# Designing a minibinder against a DUF5615 domain-containing protein

The target is a DUF5615 domain-containing protein, possibly a single domain of it: MRYEQRGDLHLGPLWLDAHLPPALAPWLRETFGIEAYSAAYLGLRDAEDAAIFAQAREAGAVIVSKDADFLERVVRLGPPPRLIYLTCGNTSKAALKILFERQFEQIAILLESGEAVVEVSG

The starting binder is: MTIDERVERVFRSGIPASFATFRALFLVFEAQGLDPKEAIRELREAFRKMAEKYGPERVRFMLYQ

Folding the sequences together gives this model.
């Protein structure tokens, strides 16, 4: 299902944390027509969380992660960047595809309406 | 007043809580000297309890499967 921008806030590129399957990025691009990049593609696989956060802020990116350290940074410092915070136990590619097929439209609506964090549990 | 009690007072207003609401409460507890990680953990738990009590739509930014 293709995603179309609906609100005043543009959905920036999604930056997948290094712990998420890199192949999810091209799948997100093909499935929803959005920008999405793996940490490996961005050259951030080994970068510190603070550096990733700072670069995501400059890029207007949405971080996708299960790491509570990114949640803490958004809470303490405020957006940008915005965060899709995953609390589901299974973050295999297959499980994440199902999660995003079910929830991406609502996630995008919430982010574009001004939510800095969307937490998704399974 | 406990974190749970303060959070529930916000939810009694009837307005769905946003991330901005969550963050505002966090800043109060951080100013009171709570450890940031602990404050976030307790606030997330309190918000989950409120979603169970008042309905999941009352917490805008937490999506449950």

All structures and effects on binding described here come from computed models of the complex, not from measurements.

## Helix 2 and the C-terminal loop

The first variant combines R23L in binder helix 2 with the loop edits S18D and Y64I. It ranks lower than the starting binder, which remains the parent sequence, the design on which edits are made. R23 hydrogen-bonds to the backbone of target V75 and R76, whereas leucine offers only nonpolar contact with V75. D18 brings a negative charge close to target E115, and I64 loosens the contact with target S121. Any of these could contribute.

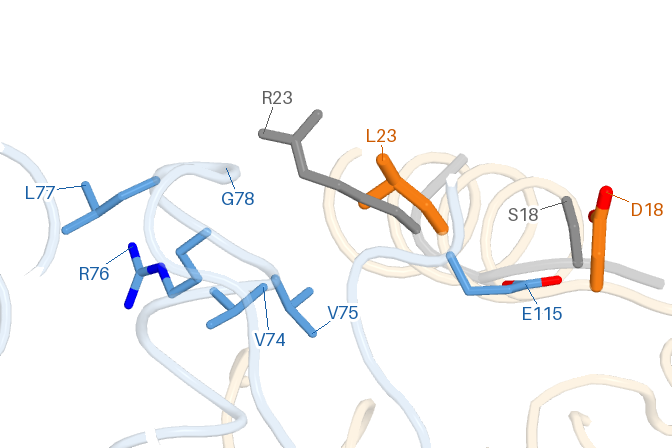
R23L and S18D near target V75, R76 and E115, with old side chains in gray, new ones in orange and target residues in blue. Dashes in these pictures mark polar contacts in a single prediction; the description keeps to bonds found in a majority of the models.

F61L, in the binder's C-terminal loop, gives a poorer predicted binder. Either residue makes a backbone hydrogen bond to target E119, and contacts elsewhere are both gained and lost, so they offer no clear explanation.

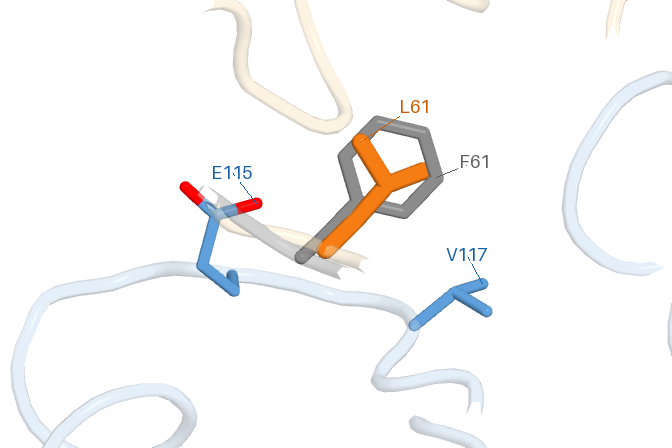
F61L beside target E115 and V117.

With F26V in helix 2, computed binding goes up, and this variant becomes the parent sequence. Phenylalanine lies against target V75 and R76, while valine touches only V75. Binder E30 now forms a salt bridge with R76, and binder F19 reaches target L71. The smaller side chain may leave room for the charges to pair, outweighing losses that include the hydrogen bond from binder R23 to the R76 backbone.

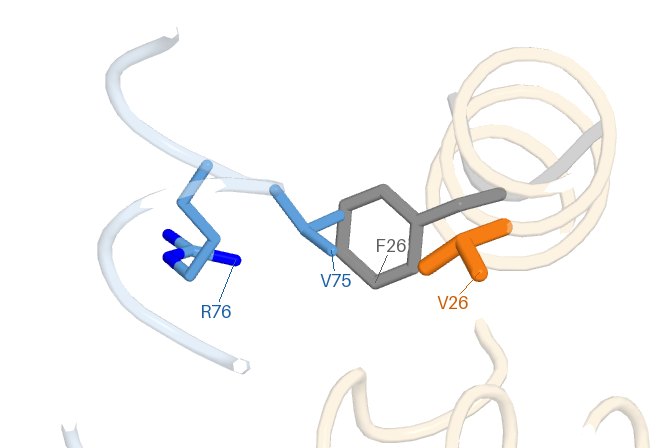
F26V beside target V75 and R76.

The helix 2 pair F19M and R23Q ranks far lower. F19 spreads across target L71, V74, V75, A116 and V117; methionine retains only V117 among these, plus the backbone hydrogen bond to target E115. Since Q23 preserves arginine's contacts with V75, poorer coverage of the hydrophobic patch is the likelier cause, although the edits are not separated.

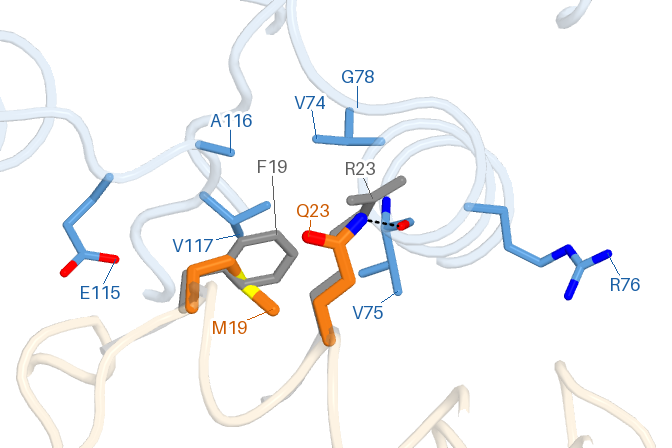
F19M and R23Q near target V74, V75, A116 and V117.

A20K in helix 2, together with P36N in helix 3, is expected to reduce affinity greatly. Where alanine only grazes target E115, lysine forms a salt bridge and also reaches target L110. However, N36 loses proline's contact with target R76, and the binder sits differently on the target. A new salt bridge need not improve the complex as a whole.

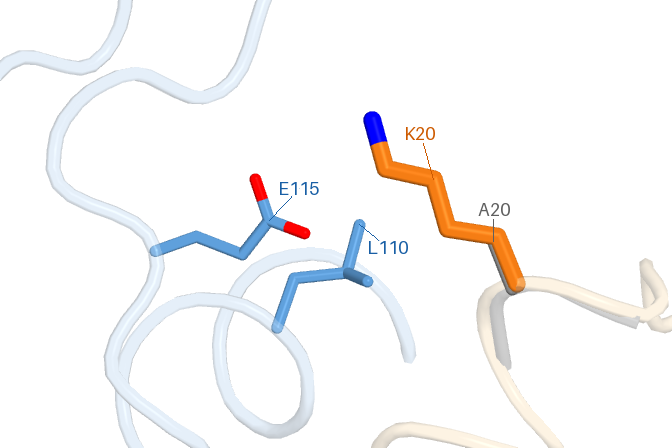
A20K near target L110 and E115, with the parent binder superimposed on the new arrangement.

The loop edits R60L and Q65N send computed binding sharply down. Leucine cannot reproduce the salt bridge from R60 to target E115 or its hydrogen bond to target S113. N65, meanwhile, loses the backbone pairing with target S121. Both ends of this binder segment therefore appear less well anchored.

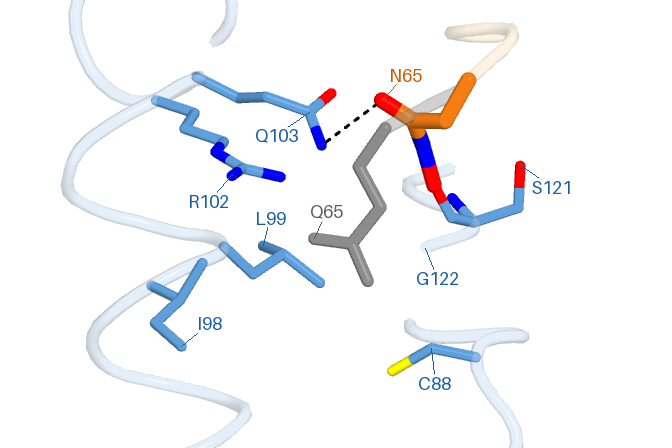
Q65N near target Q103, S121 and G122.

A variant carrying F22R, R23A and V26K in helix 2 is a much poorer predicted binder. It cannot be placed reliably on the target, so its contacts are unknown. In the parent sequence, R23 and V26 rest against target V75, with F22 at the margin. Putting new charges beside this nonpolar residue while truncating R23 plausibly spoils the fit.

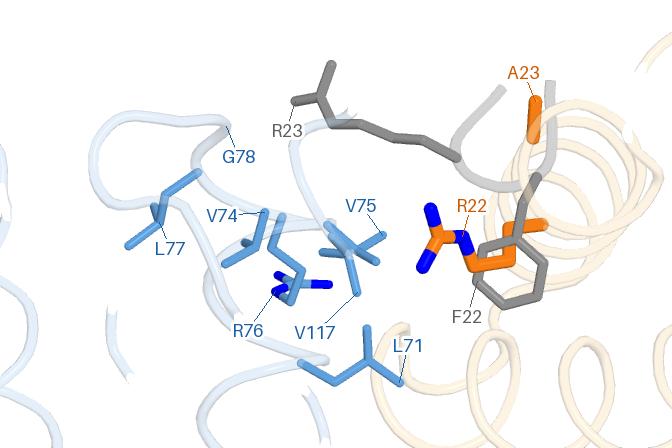
R23A and F22R near target V74, V75 and R76, with the variant superimposed on the parent complex.

## Helix 3 and the contacts along the target strand

I40V in helix 3 and R60P in the loop together rank far below the parent sequence. I40 spans target L71, E72 and V75, but the shorter valine reaches only L71. Proline removes arginine's polar links to target S113 and E115, and binder E30 and P36 also lose hold of target R76. The cost may come from either region.

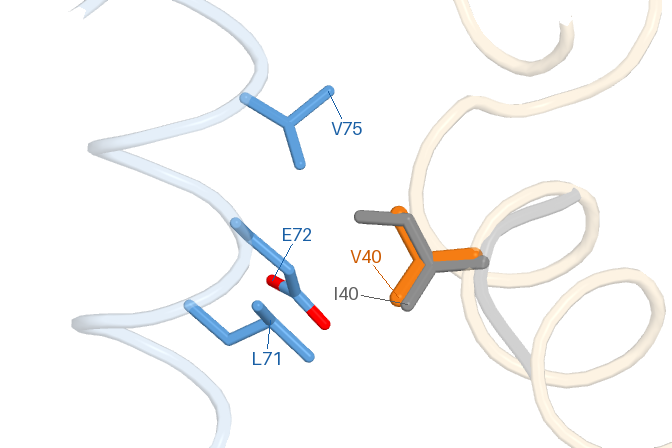
I40V beside target L71, E72 and V75.

Combining R23Q in helix 2, I40Y in helix 3 and R60L in the loop lowers computed binding steeply. No dependable model of the complex emerges. Tyrosine may be too bulky for isoleucine's place against target L71, E72 and V75, and leucine again removes the charge that pairs with target E115.

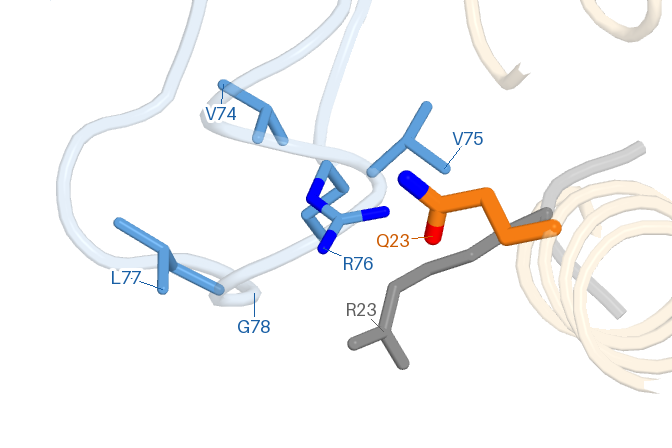
R23Q near target V75 and R76, with the variant overlaid on the parent complex.

Q65F, at the binder's C terminus, makes a far poorer predicted binder. The ring touches target L99, Q103, V120, S121 and G122, a wider surface than glutamine covers, but the backbone hydrogen bond between residue 65 and S121 disappears. This single edit suggests that accommodating a large ring here costs more than the added contact returns.

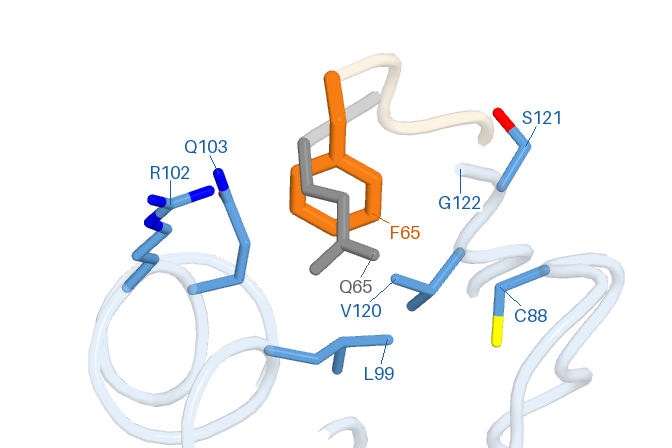
Q65F among target L99, Q103, V120, S121 and G122.

R23F in helix 2 with L63R in the loop is expected to weaken affinity considerably. F23 still touches target V75, but its side chain cannot hydrogen-bond to the backbone there. R63 keeps the backbone pairing with target E119 and S121 and adds a hydrogen bond to target Q103, yet gives up leucine's contacts with target L110 and V118. A charged group probably suits that nonpolar surface poorly.

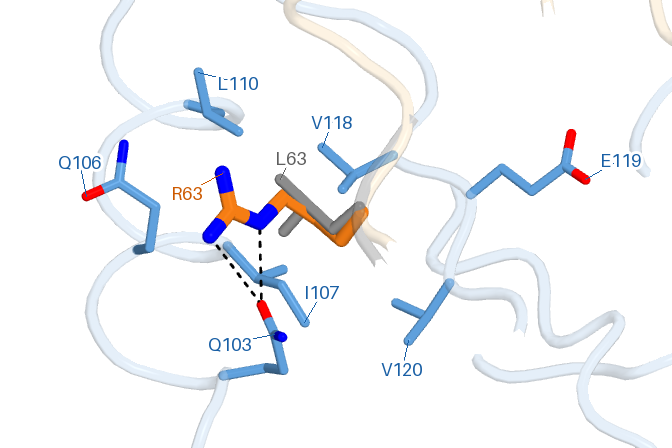
L63R near target Q103, Q106, L110 and V118.

On its own, R44P in helix 3 ranks far lower. The model leaves the binder's position uncertain. Proline cannot supply arginine's salt bridge to target E119, and its missing backbone NH may also disrupt the helix, so the loss could reflect charge, folding or both.

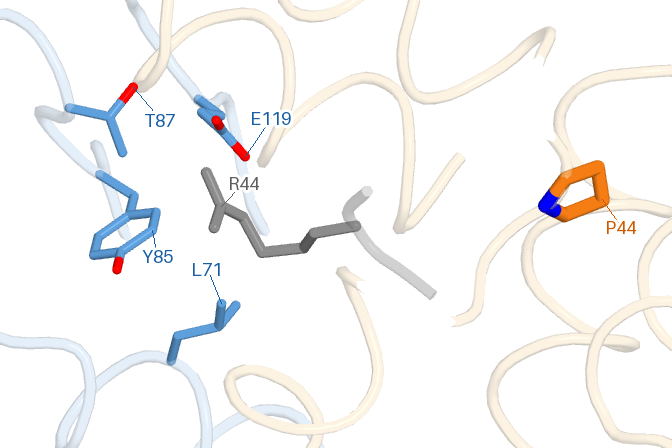
R44P near target Y85 and E119, with the variant superimposed on the parent complex.

When the loop receives R60A, M62N and Y64N, computed binding falls a long way. N62 makes hydrogen bonds involving target E115 and E119 in place of methionine's packing against E119, and the backbone hydrogen bond of binder residue 64 moves from target Q103 to E119. These apparently fail to offset the loss of R60's polar contacts and of a hydrogen bond from the binder L63 backbone to target S121.

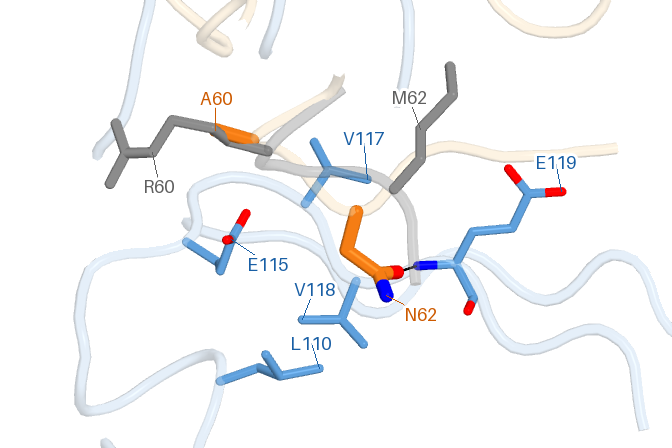
M62N and R60A near target E115 and E119, with the parent binder overlaid on the new arrangement.

P36I in helix 3, joined by L63I and Y64F in the loop, yields a better predicted binder, and all three edits pass into the parent sequence. I36 adds target E72 to proline's contact with target R76. I63 preserves leucine's contacts, including the backbone pairing, and extends to target I107 and V120. F64 loses the backbone hydrogen bond to target Q103 and only brushes target S121. Fuller packing by the isoleucines is a reasonable explanation, but no edit is tested alone.

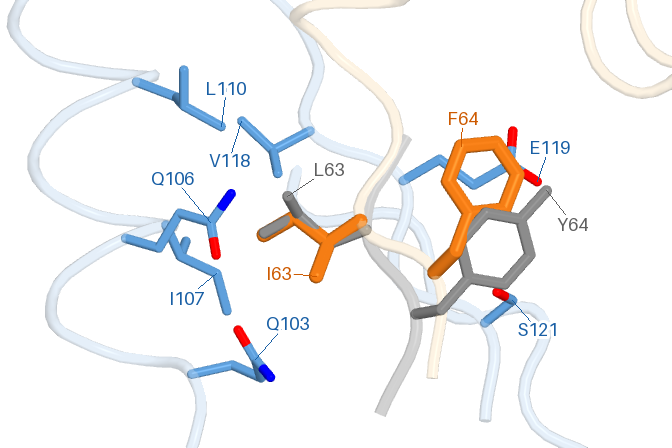
L63I and Y64F near target I107, L110, V118 and S121.

## The surface around target V75 and R76

The loop edits S18R and M62Q, combined with R23L in helix 2, rank far below the new parent sequence. The variant has no trustworthy placement. Leucine cannot make R23's hydrogen bond to the target V75 backbone, but any effect of this cannot be separated from changing S18, near target E115, or M62, which lies against target E119.

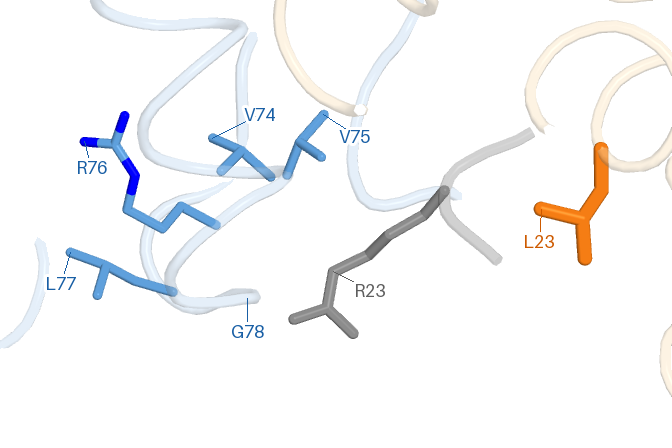
R23L near target V75 and R76, with the variant overlaid on the parent complex.

S18Y in the loop before helix 2, F19R in that helix and R48Y in helix 3 are together expected to reduce affinity severely. Again the complex is unresolved. S18 and R48 have only marginal target contacts in the parent sequence, so suspicion falls on F19R, which replaces the ring covering target L71, V74, V75, A116 and V117 with a charged side chain.

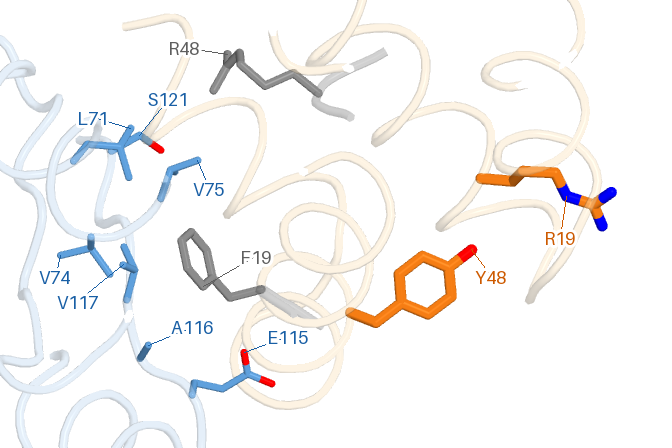
F19R and R48Y near target V74, V117 and S121, with the variant superimposed on the parent complex.

With R9E in helix 1 and L27F in helix 2, the variant ranks higher, and both edits are carried forward. Leucine scarcely reaches target V75, whereas phenylalanine settles against it, which may explain the gain. Binder position 9 has no stable target contact before or after, although its charge reversal could act indirectly.

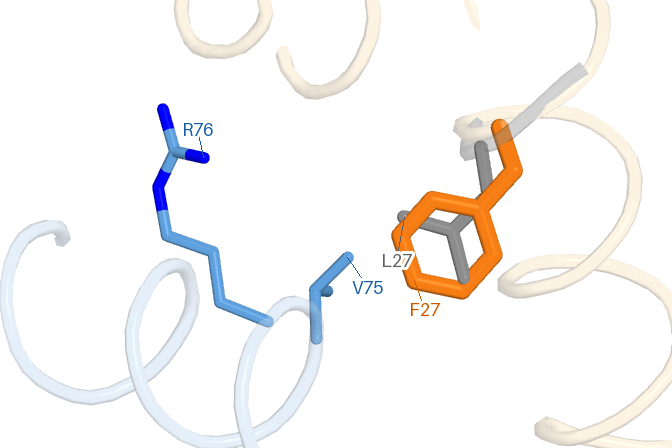
L27F beside target V75 and R76.

E30Y in helix 2 and I36D in helix 3 produce a much poorer predicted binder. Tyrosine loses the salt bridge to target R76, and aspartate gives up most of isoleucine's packing while placing a negative charge where target E72 might repel it. The salt bridge from binder K37 to E72 and the contact from binder F27 to target V75 also disappear.

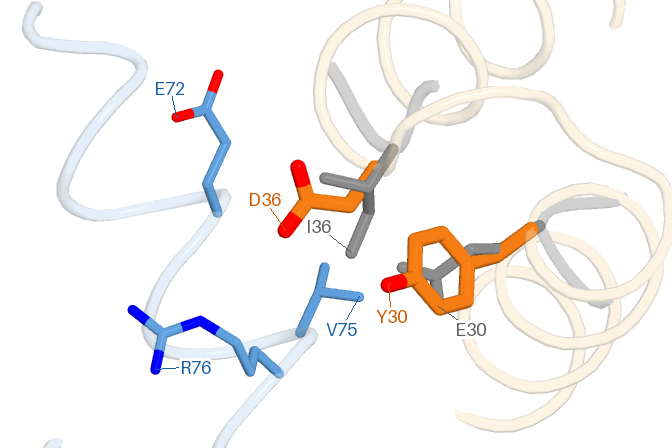
I36D and E30Y near target E72, V75 and R76.

## What this target wants from a binder

The best design carries R9E, F26V, L27F, P36I, L63I and Y64F. It ranks far higher than the starting binder, and its interface is modelled with confidence.

Its sequence is: MTIDERVEEVFRSGIPASFATFRALVFVFEAQGLDIKEAIRELREAFRKMAEKYGPERVRFMIFQ

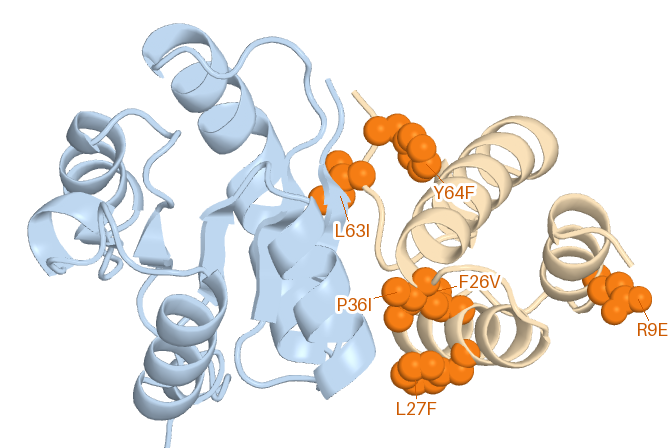
The final complex, with the target in pale blue, the binder in pale orange and side chains that differ from the start as orange spheres.

The predictions favor nonpolar coverage of the target patch formed by L71, V74, V75, A116 and V117. The binder supplies it with aromatic rings at 19 and 27, a compact valine at 26 and isoleucine at 40, while I36 lies against neighboring target E72 and R76.

Around this patch, they favor complementary polar groups. Binder E30 pairs with target R76, binder K37 with target E72, binder R44 with target E119, and binder R60 with target E115, while binder R23 hydrogen-bonds to the target V75 backbone. Every variant replacing R23 or R60 ranks lower, although each also carries other edits.

Along the target strand, the models favor backbone pairing from binder residues 61 and 63 to target E119 and S121, with a branched hydrophobic side chain at 63 facing target I107, L110 and V118. Phenylalanine is preferred to leucine at binder position 61.

The predictions argue against charges at the binder's nonpolar contact positions, loss of its salt bridges, proline at 44 and a bulky ring at 65. The last two rest on single edits, while the others are inferred from combinations.